Our target was a TetR family transcriptional regulator from Halanaerobium: MAQDTKTRILTSAVELFAENNYHGVSMTEIAEGAEISKGTLYWHFDSKKELFREIAFSGMDHFNRLFTEIVNKEGTSKEKIKNLIECVLETLVDNLNILDVFRNNIELINNNFKDTLELKHQQNIGVVTNIIEQGIAEGFIKDADPNDIATIILTVLFTPQTKKLLDGAENVDQKIDFIYDFLMNGISREEH

We started from this 63-residue minibinder: SNYMELQALGSLFMELLIRLMEVSKKYKEAGGDEKKKKEYKKEIDEIREMMIKVLEQMLKVLQ

Structure prediction before any mutation:
Amino acid sequence: MAQDTKTRILTSAVELFAENNYHGVSMTEIAEGAEISKGTLYWHFDSKKELFREIAFSGMDHFNRLFTEIVNKEGTSKEKIKNLIECVLETLVDNLNILDVFRNNIELINNNFKDTLELKHQQNIGVVTNIIEQGIAEGFIKDADPNDIATIILTVLFTPQTKKLLDGAENVDQKIDFIYDFLMNGISREEH
Amino acid sequence: SNYMELQALGSLFMELLIRLMEVSKKYKEAGGDEKKKKEYKKEIDEIREMMIKVLEQMLKVLQ
């Protein structure tokens, strides 16, 4: 009932952009989907471009909350890394179409948008770095720069090729285990 | 740039992983065909070695 209007707008916009691409959606359609007037929509967002950018920021903030929750749980770094991979892959599966919309509309990027995305990306790397630091202290992960290891994990998970991995009808759990095993073969201590 | 090289290496890693899953499935499905299993196992080992090298190169790029 008390879901804020901004949340309804973002939800409507995500659904419409994912179904129709950026250029195939109007602010009027978004307002209708959110069950508000066009005037109310413009009170919250100055333009379709601004709204599109806010969806991307909201997505990165969502990952920040997920990673922070994982960091704060009790457990080994091994368990946390596996949980991180699971959470990322499940989120990506649920959002494949909107991710493609962002990839195909890179021209909507301006310097402030790029700077903000980069800041949020670095914040997420920083959170994952805490898990890697725990793994090094546990003797599970090799003694390398934990920020570099976190960067590699996130780079691999967010590559466009991850979509090909996720398109199969096969069990997501098997795919999670497979990704985990091969990332960890590259970053764990061997024969220790 | 280091960013572009890192993205290309991440993409290569995932492509190798996808291929490894395909070959691993063929290995399991080969049943009692000893010759085909040996061929698939060799390919699996080669892909695993390449994936490790890609991760090592990613670390090198970040240094």

The site was mostly helical, with hydrophobic target residues such as Ile152, Val156, Leu165, Phe178 and Phe182 alongside the polar Asp148, Gln161 and Lys164. Two binder helices lay against it. Every residue I number above 63 belongs to the target, and the rest to the binder. All structures and outcomes here were computed, not measured.

We began with I18V in helix 1 and L59Q and L62M in helix 2. Ile18 had touched the target's Lys164 and Leu165, Leu59 its Ile152, and Leu62 its Asp148, Thr151 and Ile152. When these mutations were modeled, the complex was destabilized, so the starting design remained the parent. No reliable pose emerged, and lost hydrophobic packing is only a guess.

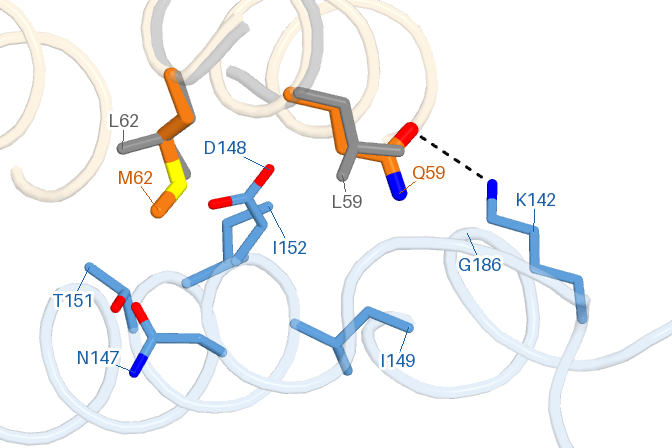
L62M and L59Q near target Asp148, Thr151 and Ile152, with old side chains gray, new ones orange and target residues blue. Throughout, dashed lines are the polar contacts of just the one model drawn; the text follows the consensus of the predictions, so the two can differ.

Next came E15W and R48Y. Glu15, in helix 1, had touched Gln161 and formed a salt bridge with Lys164, while Arg48, in helix 2, lay against Phe182. Predicted affinity fell relative to the parent. Both aromatics kept those neighbors, but the salt bridge and Leu17's contact with Phe182 disappeared, and either loss could have mattered.

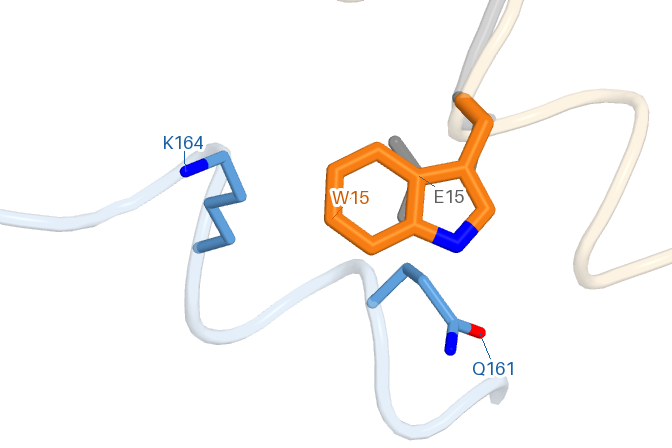
E15W beside target Gln161 and Lys164.

L17I and I18F changed adjacent helix 1 residues. Leu17 had rested on Phe178, Ile179 and Phe182, and Ile18 on Lys164 and Leu165. Our calculations indicated that the pair disfavored complex formation. The binder could not be placed confidently, though altered branching or added bulk may have fitted poorly.

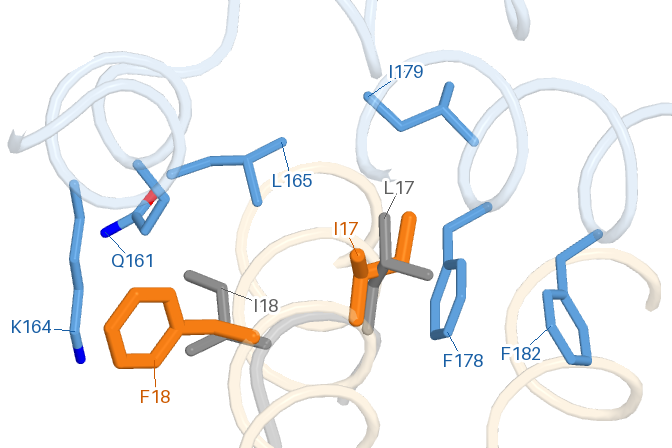
L17I and I18F among target Leu165, Phe178, Ile179 and Phe182.

Another variant combined M21Y and I52K. Met21, in helix 1, had touched Leu165 and Phe178, while Ile52, in helix 2, had no steady partner. The complex was predicted to be tighter, and this became the parent. Tyr21 kept both contacts and added Lys175, whereas Lys52 found no stable contact. The broader ring plausibly helped, although neither mutation was tested alone.

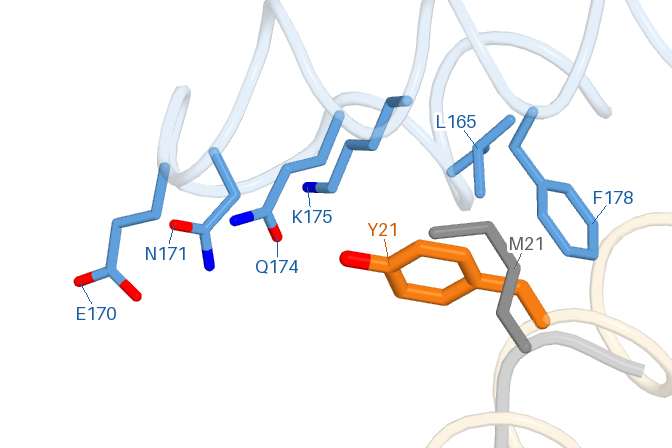
M21Y near target Leu165, Lys175 and Phe178.

On that background came M14R and L59Y. Met14, in helix 1, had contacted Val156, Gln161 and Thr162, and Leu59 had contacted Ile152. When the pair was modeled, the complex was strongly destabilized. There was no dependable pose to inspect. Burying a charge near Val156 could be costly, but this variant did not separate the two changes.

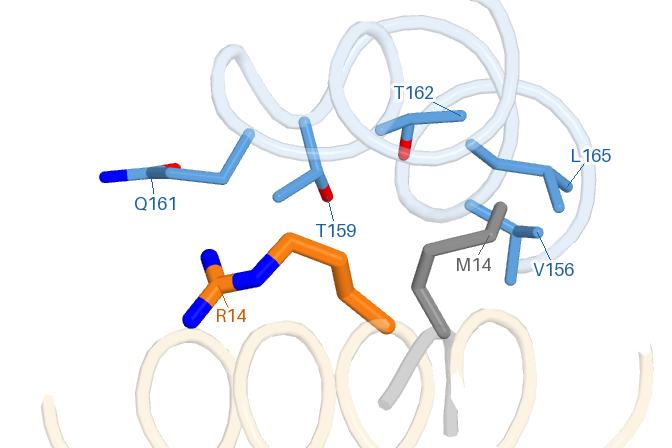
M14R among target Val156, Gln161 and Thr162.

S11A and R48K replaced a helix 1 serine that hydrogen-bonded to Gln161 and the arginine lying on Phe182. Predicted affinity rose, and both were carried forward. Ala11 nestled against Gln161, Lys48 stayed on Phe182, and Met14 gained contact with Leu165. Alanine's compactness and preference for helices may have outweighed the lost hydrogen bond, though lysine could also have contributed.

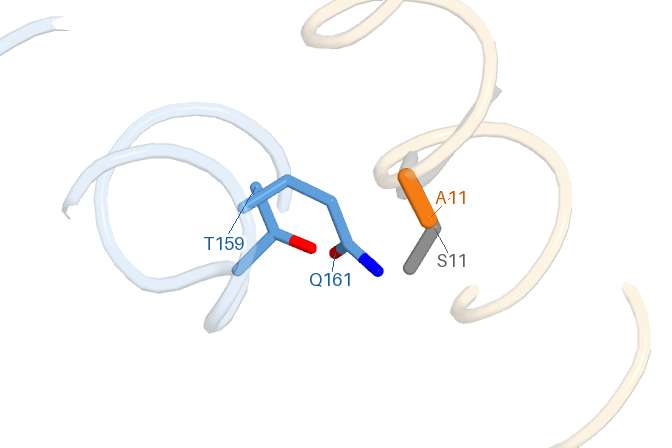
S11A beside target Thr159 and Gln161.

Then came Y3F, A11S and S24E, all in helix 1. Tyr3 had no steady partner, Ala11 touched Gln161, and Ser24 grazed Phe178. Our calculations indicated that this set disfavored binding. Phe3 remained unengaged, Ser11 recovered its hydrogen bond, Glu24 leaned on Phe178, and Ile18 reached Gln161, but Met14 lost Thr159. The added contacts apparently did not offset that loss, or perhaps the cost of a carboxylate beside an aromatic ring.

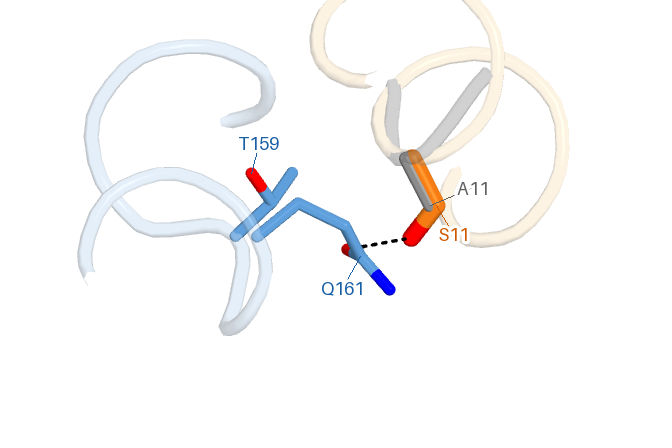
A11S beside target Thr159 and Gln161.

A11H and L59D altered the alanine against Gln161 and the leucine against Ile152. The complex was predicted to be much looser than the parent's. His11 touched and hydrogen-bonded to Gln161, while Asp59 sat near the target's Asp148. Trading a hydrophobic contact for repulsion between like charges was the likelier problem, although histidine's bulk may have added to it.

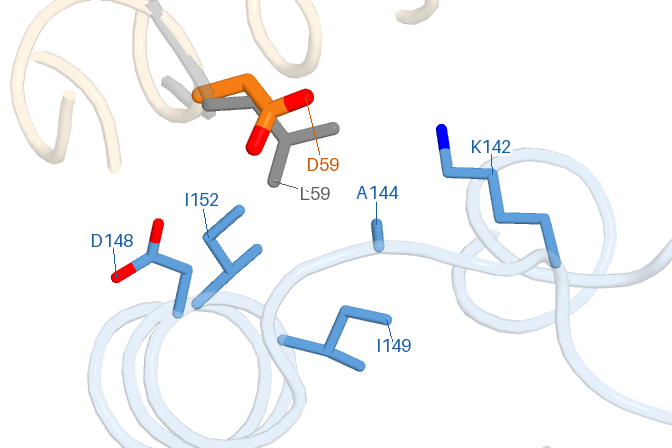
L59D near target Asp148 and Ile152.

In helix 2, I47L was paired with L59Y. Ile47 had no consistent target contact, and Leu59 touched Ile152. When these were modeled, the complex was stabilized, giving a new parent. Leu47 remained unengaged, while Tyr59 spanned Lys142, Ile149 and Ile152, a wider footprint that may explain the gain. This also pointed to M14R as the likely trouble in the earlier variant containing L59Y.

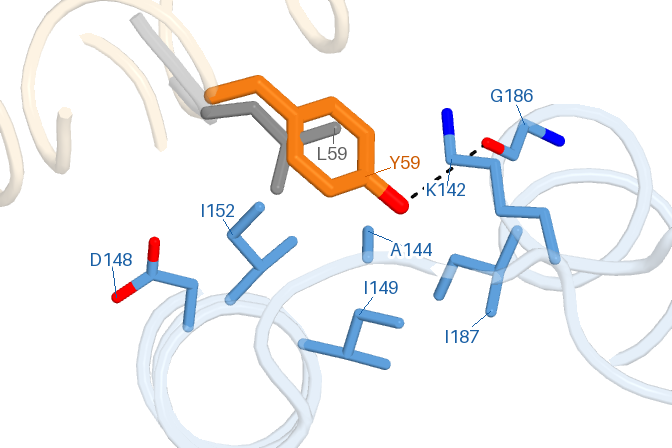
L59Y among target Lys142, Ile149 and Ile152.

S24T came alone, at a serine that only brushed Phe178. Predicted affinity stayed about level, and the parent was retained. Thr24 made fuller contact with the ring, but an extra methyl group there seemed to be worth little.

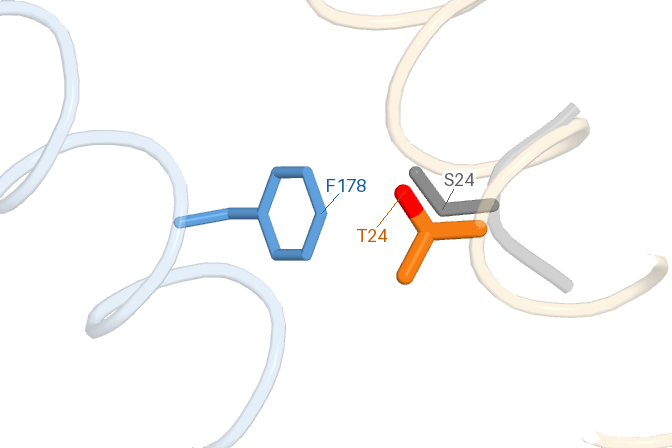
S24T beside target Phe178.

The next variant carried Q7T, Y21D and K48L. Gln7, in helix 1, had grazed Thr155, Tyr21 had touched Leu165, Lys175 and Phe178, and Lys48 had touched Phe182. Our calculations indicated that the trio strongly disfavored complex formation. Thr7 and Leu48 kept the same partners, and Asp21 retained Leu165 and Phe178 while forming a salt bridge with Lys175. That bridge probably could not repay losing a ring and placing a charge among hydrophobic neighbors, though Y21D was not isolated.

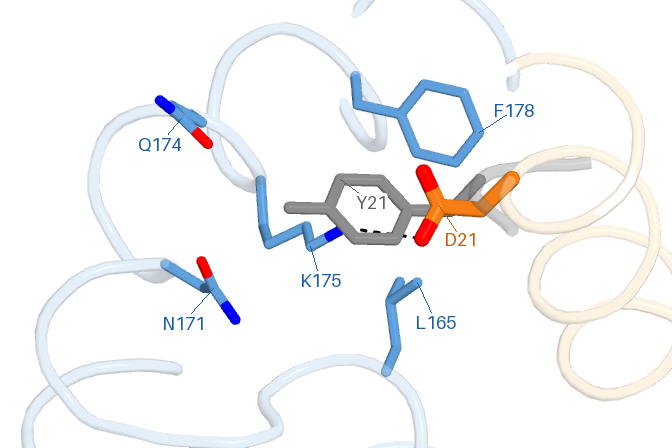
Y21D near target Leu165, Lys175 and Phe178.

L20A shortened a helix 1 leucine that lay on Phe178 and Phe182. The complex was predicted to be tighter, and the mutation was kept. Ala20 still touched both rings, and Lys48 now reached Asn185. Here the credit belonged to one mutation, and the smaller side chain may have let the helices settle closer to the target.

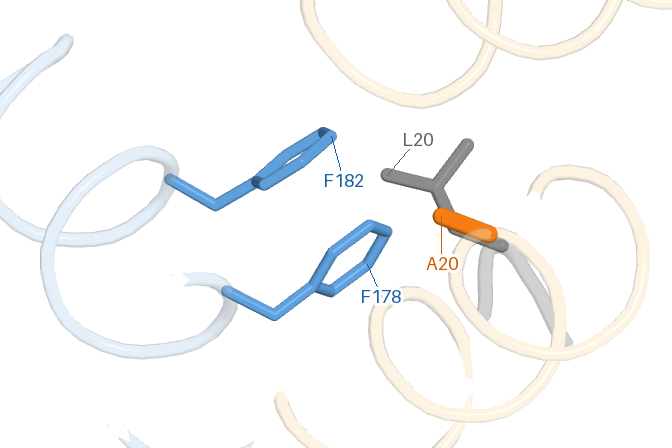
L20A beside target Phe178 and Phe182.

K52S and L62Y followed. Lys52 had been skimming Asn185 and Gly186, while Leu62 contacted Asp148, Thr151 and Ile152. When the pair was modeled, the complex was destabilized. Ser52 kept the same faint contacts, but Tyr62 lost Ile152, suggesting that leucine's shape suited that patch better.

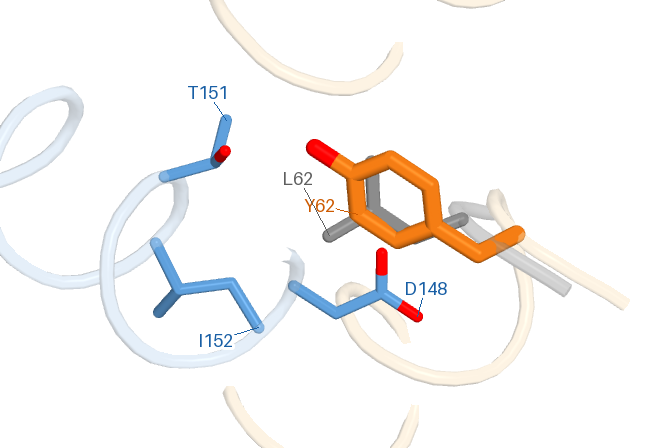
L62Y near target Asp148, Thr151 and Ile152.

L17A, M51G and Y59A each removed bulk. Leu17 had touched Leu165, Phe178, Ile179 and Phe182. In helix 2, Met51 had touched Phe182, and Tyr59 had covered Lys142, Ile149 and Ile152. Predicted affinity rose, and all three entered the parent. Ala17 kept only Phe182, Gly51 scarcely reached it, and Ala59 just brushed Asp148 and Ile152. Meanwhile, Leu16 gained Phe182, and Met14 exchanged Leu165 for Ile179. The contacts alone did not explain the gain, though the binder may have reseated itself around Phe182.

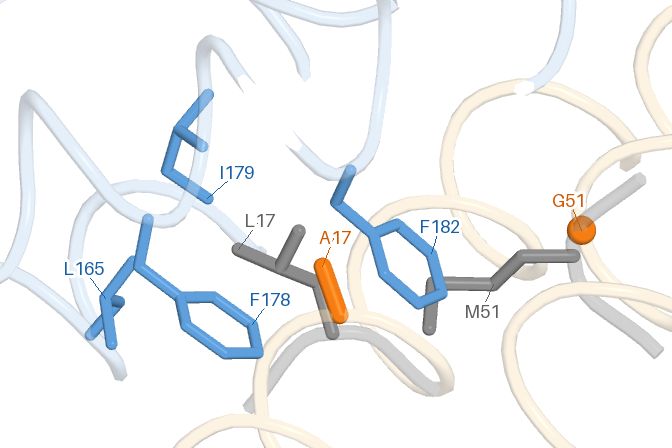
L17A and M51G near target Phe178, Ile179 and Phe182.

L16E, L47V and K52Y were then combined. Leu16, in helix 1, lay on Phe182, Leu47 grazed it, and Lys52 by now touched Gly186 and formed a salt bridge with Glu190. Our calculations indicated that this variant disfavored binding. Glu16 and Val47 both contacted Phe182, and Tyr52 kept Gly186 and hydrogen-bonded to Lys142. Losing the salt bridge or placing a charge against Phe182 could account for the result.

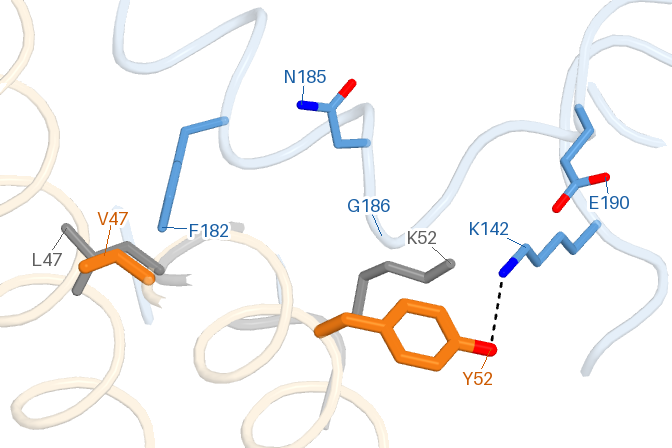
K52Y and L47V near target Lys142, Phe182, Gly186 and Glu190.

The best design overall was therefore the variant that introduced L17A, M51G and Y59A, which also carried S11A, L20A, M21Y, I47L, R48K and I52K. It had a confidently modeled interface and was predicted to bind far better than the starting design. Its sequence was: SNYMELQALGALFMELAIRAYEVSKKYKEAGGDEKKKKEYKKEIDELKEMGKKVLEQMAKVLQ

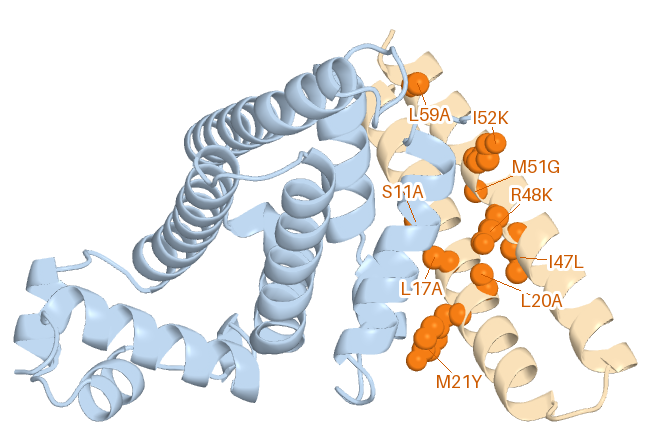
The whole final complex, with the target pale blue, the binder pale orange and side chains that differ from the start as orange spheres.

So what did this target want? The predictions favored a hydrophobic binder face, with Phe13 and Met14 over Val156, Ile18 against Leu165, and Tyr21 spanning Leu165, Lys175 and Phe178. On helix 2, they favored Leu55 against Leu183, and Met58 and Leu62 against Ile152. Opposite the target's Phe178 and Phe182, they favored small side chains, most clearly alanine at 20 and, as part of a combined change, alanine at 17 and glycine at 51. Around that core, the preferred design had alanine at 11, Lys48 along Phe182, and salt bridges from Glu15 to Lys164 and from Lys52 to Glu190. Position 59 accommodated leucine, tyrosine or alanine.

The warnings all came from combined mutations, so they are less certain. The predictions argued against arginine at 14, acidic residues at 16, 21 or 24 facing the target's phenylalanines, aspartate at 59 beside Asp148, and aromatic replacements at 15, 18, 52 or 62.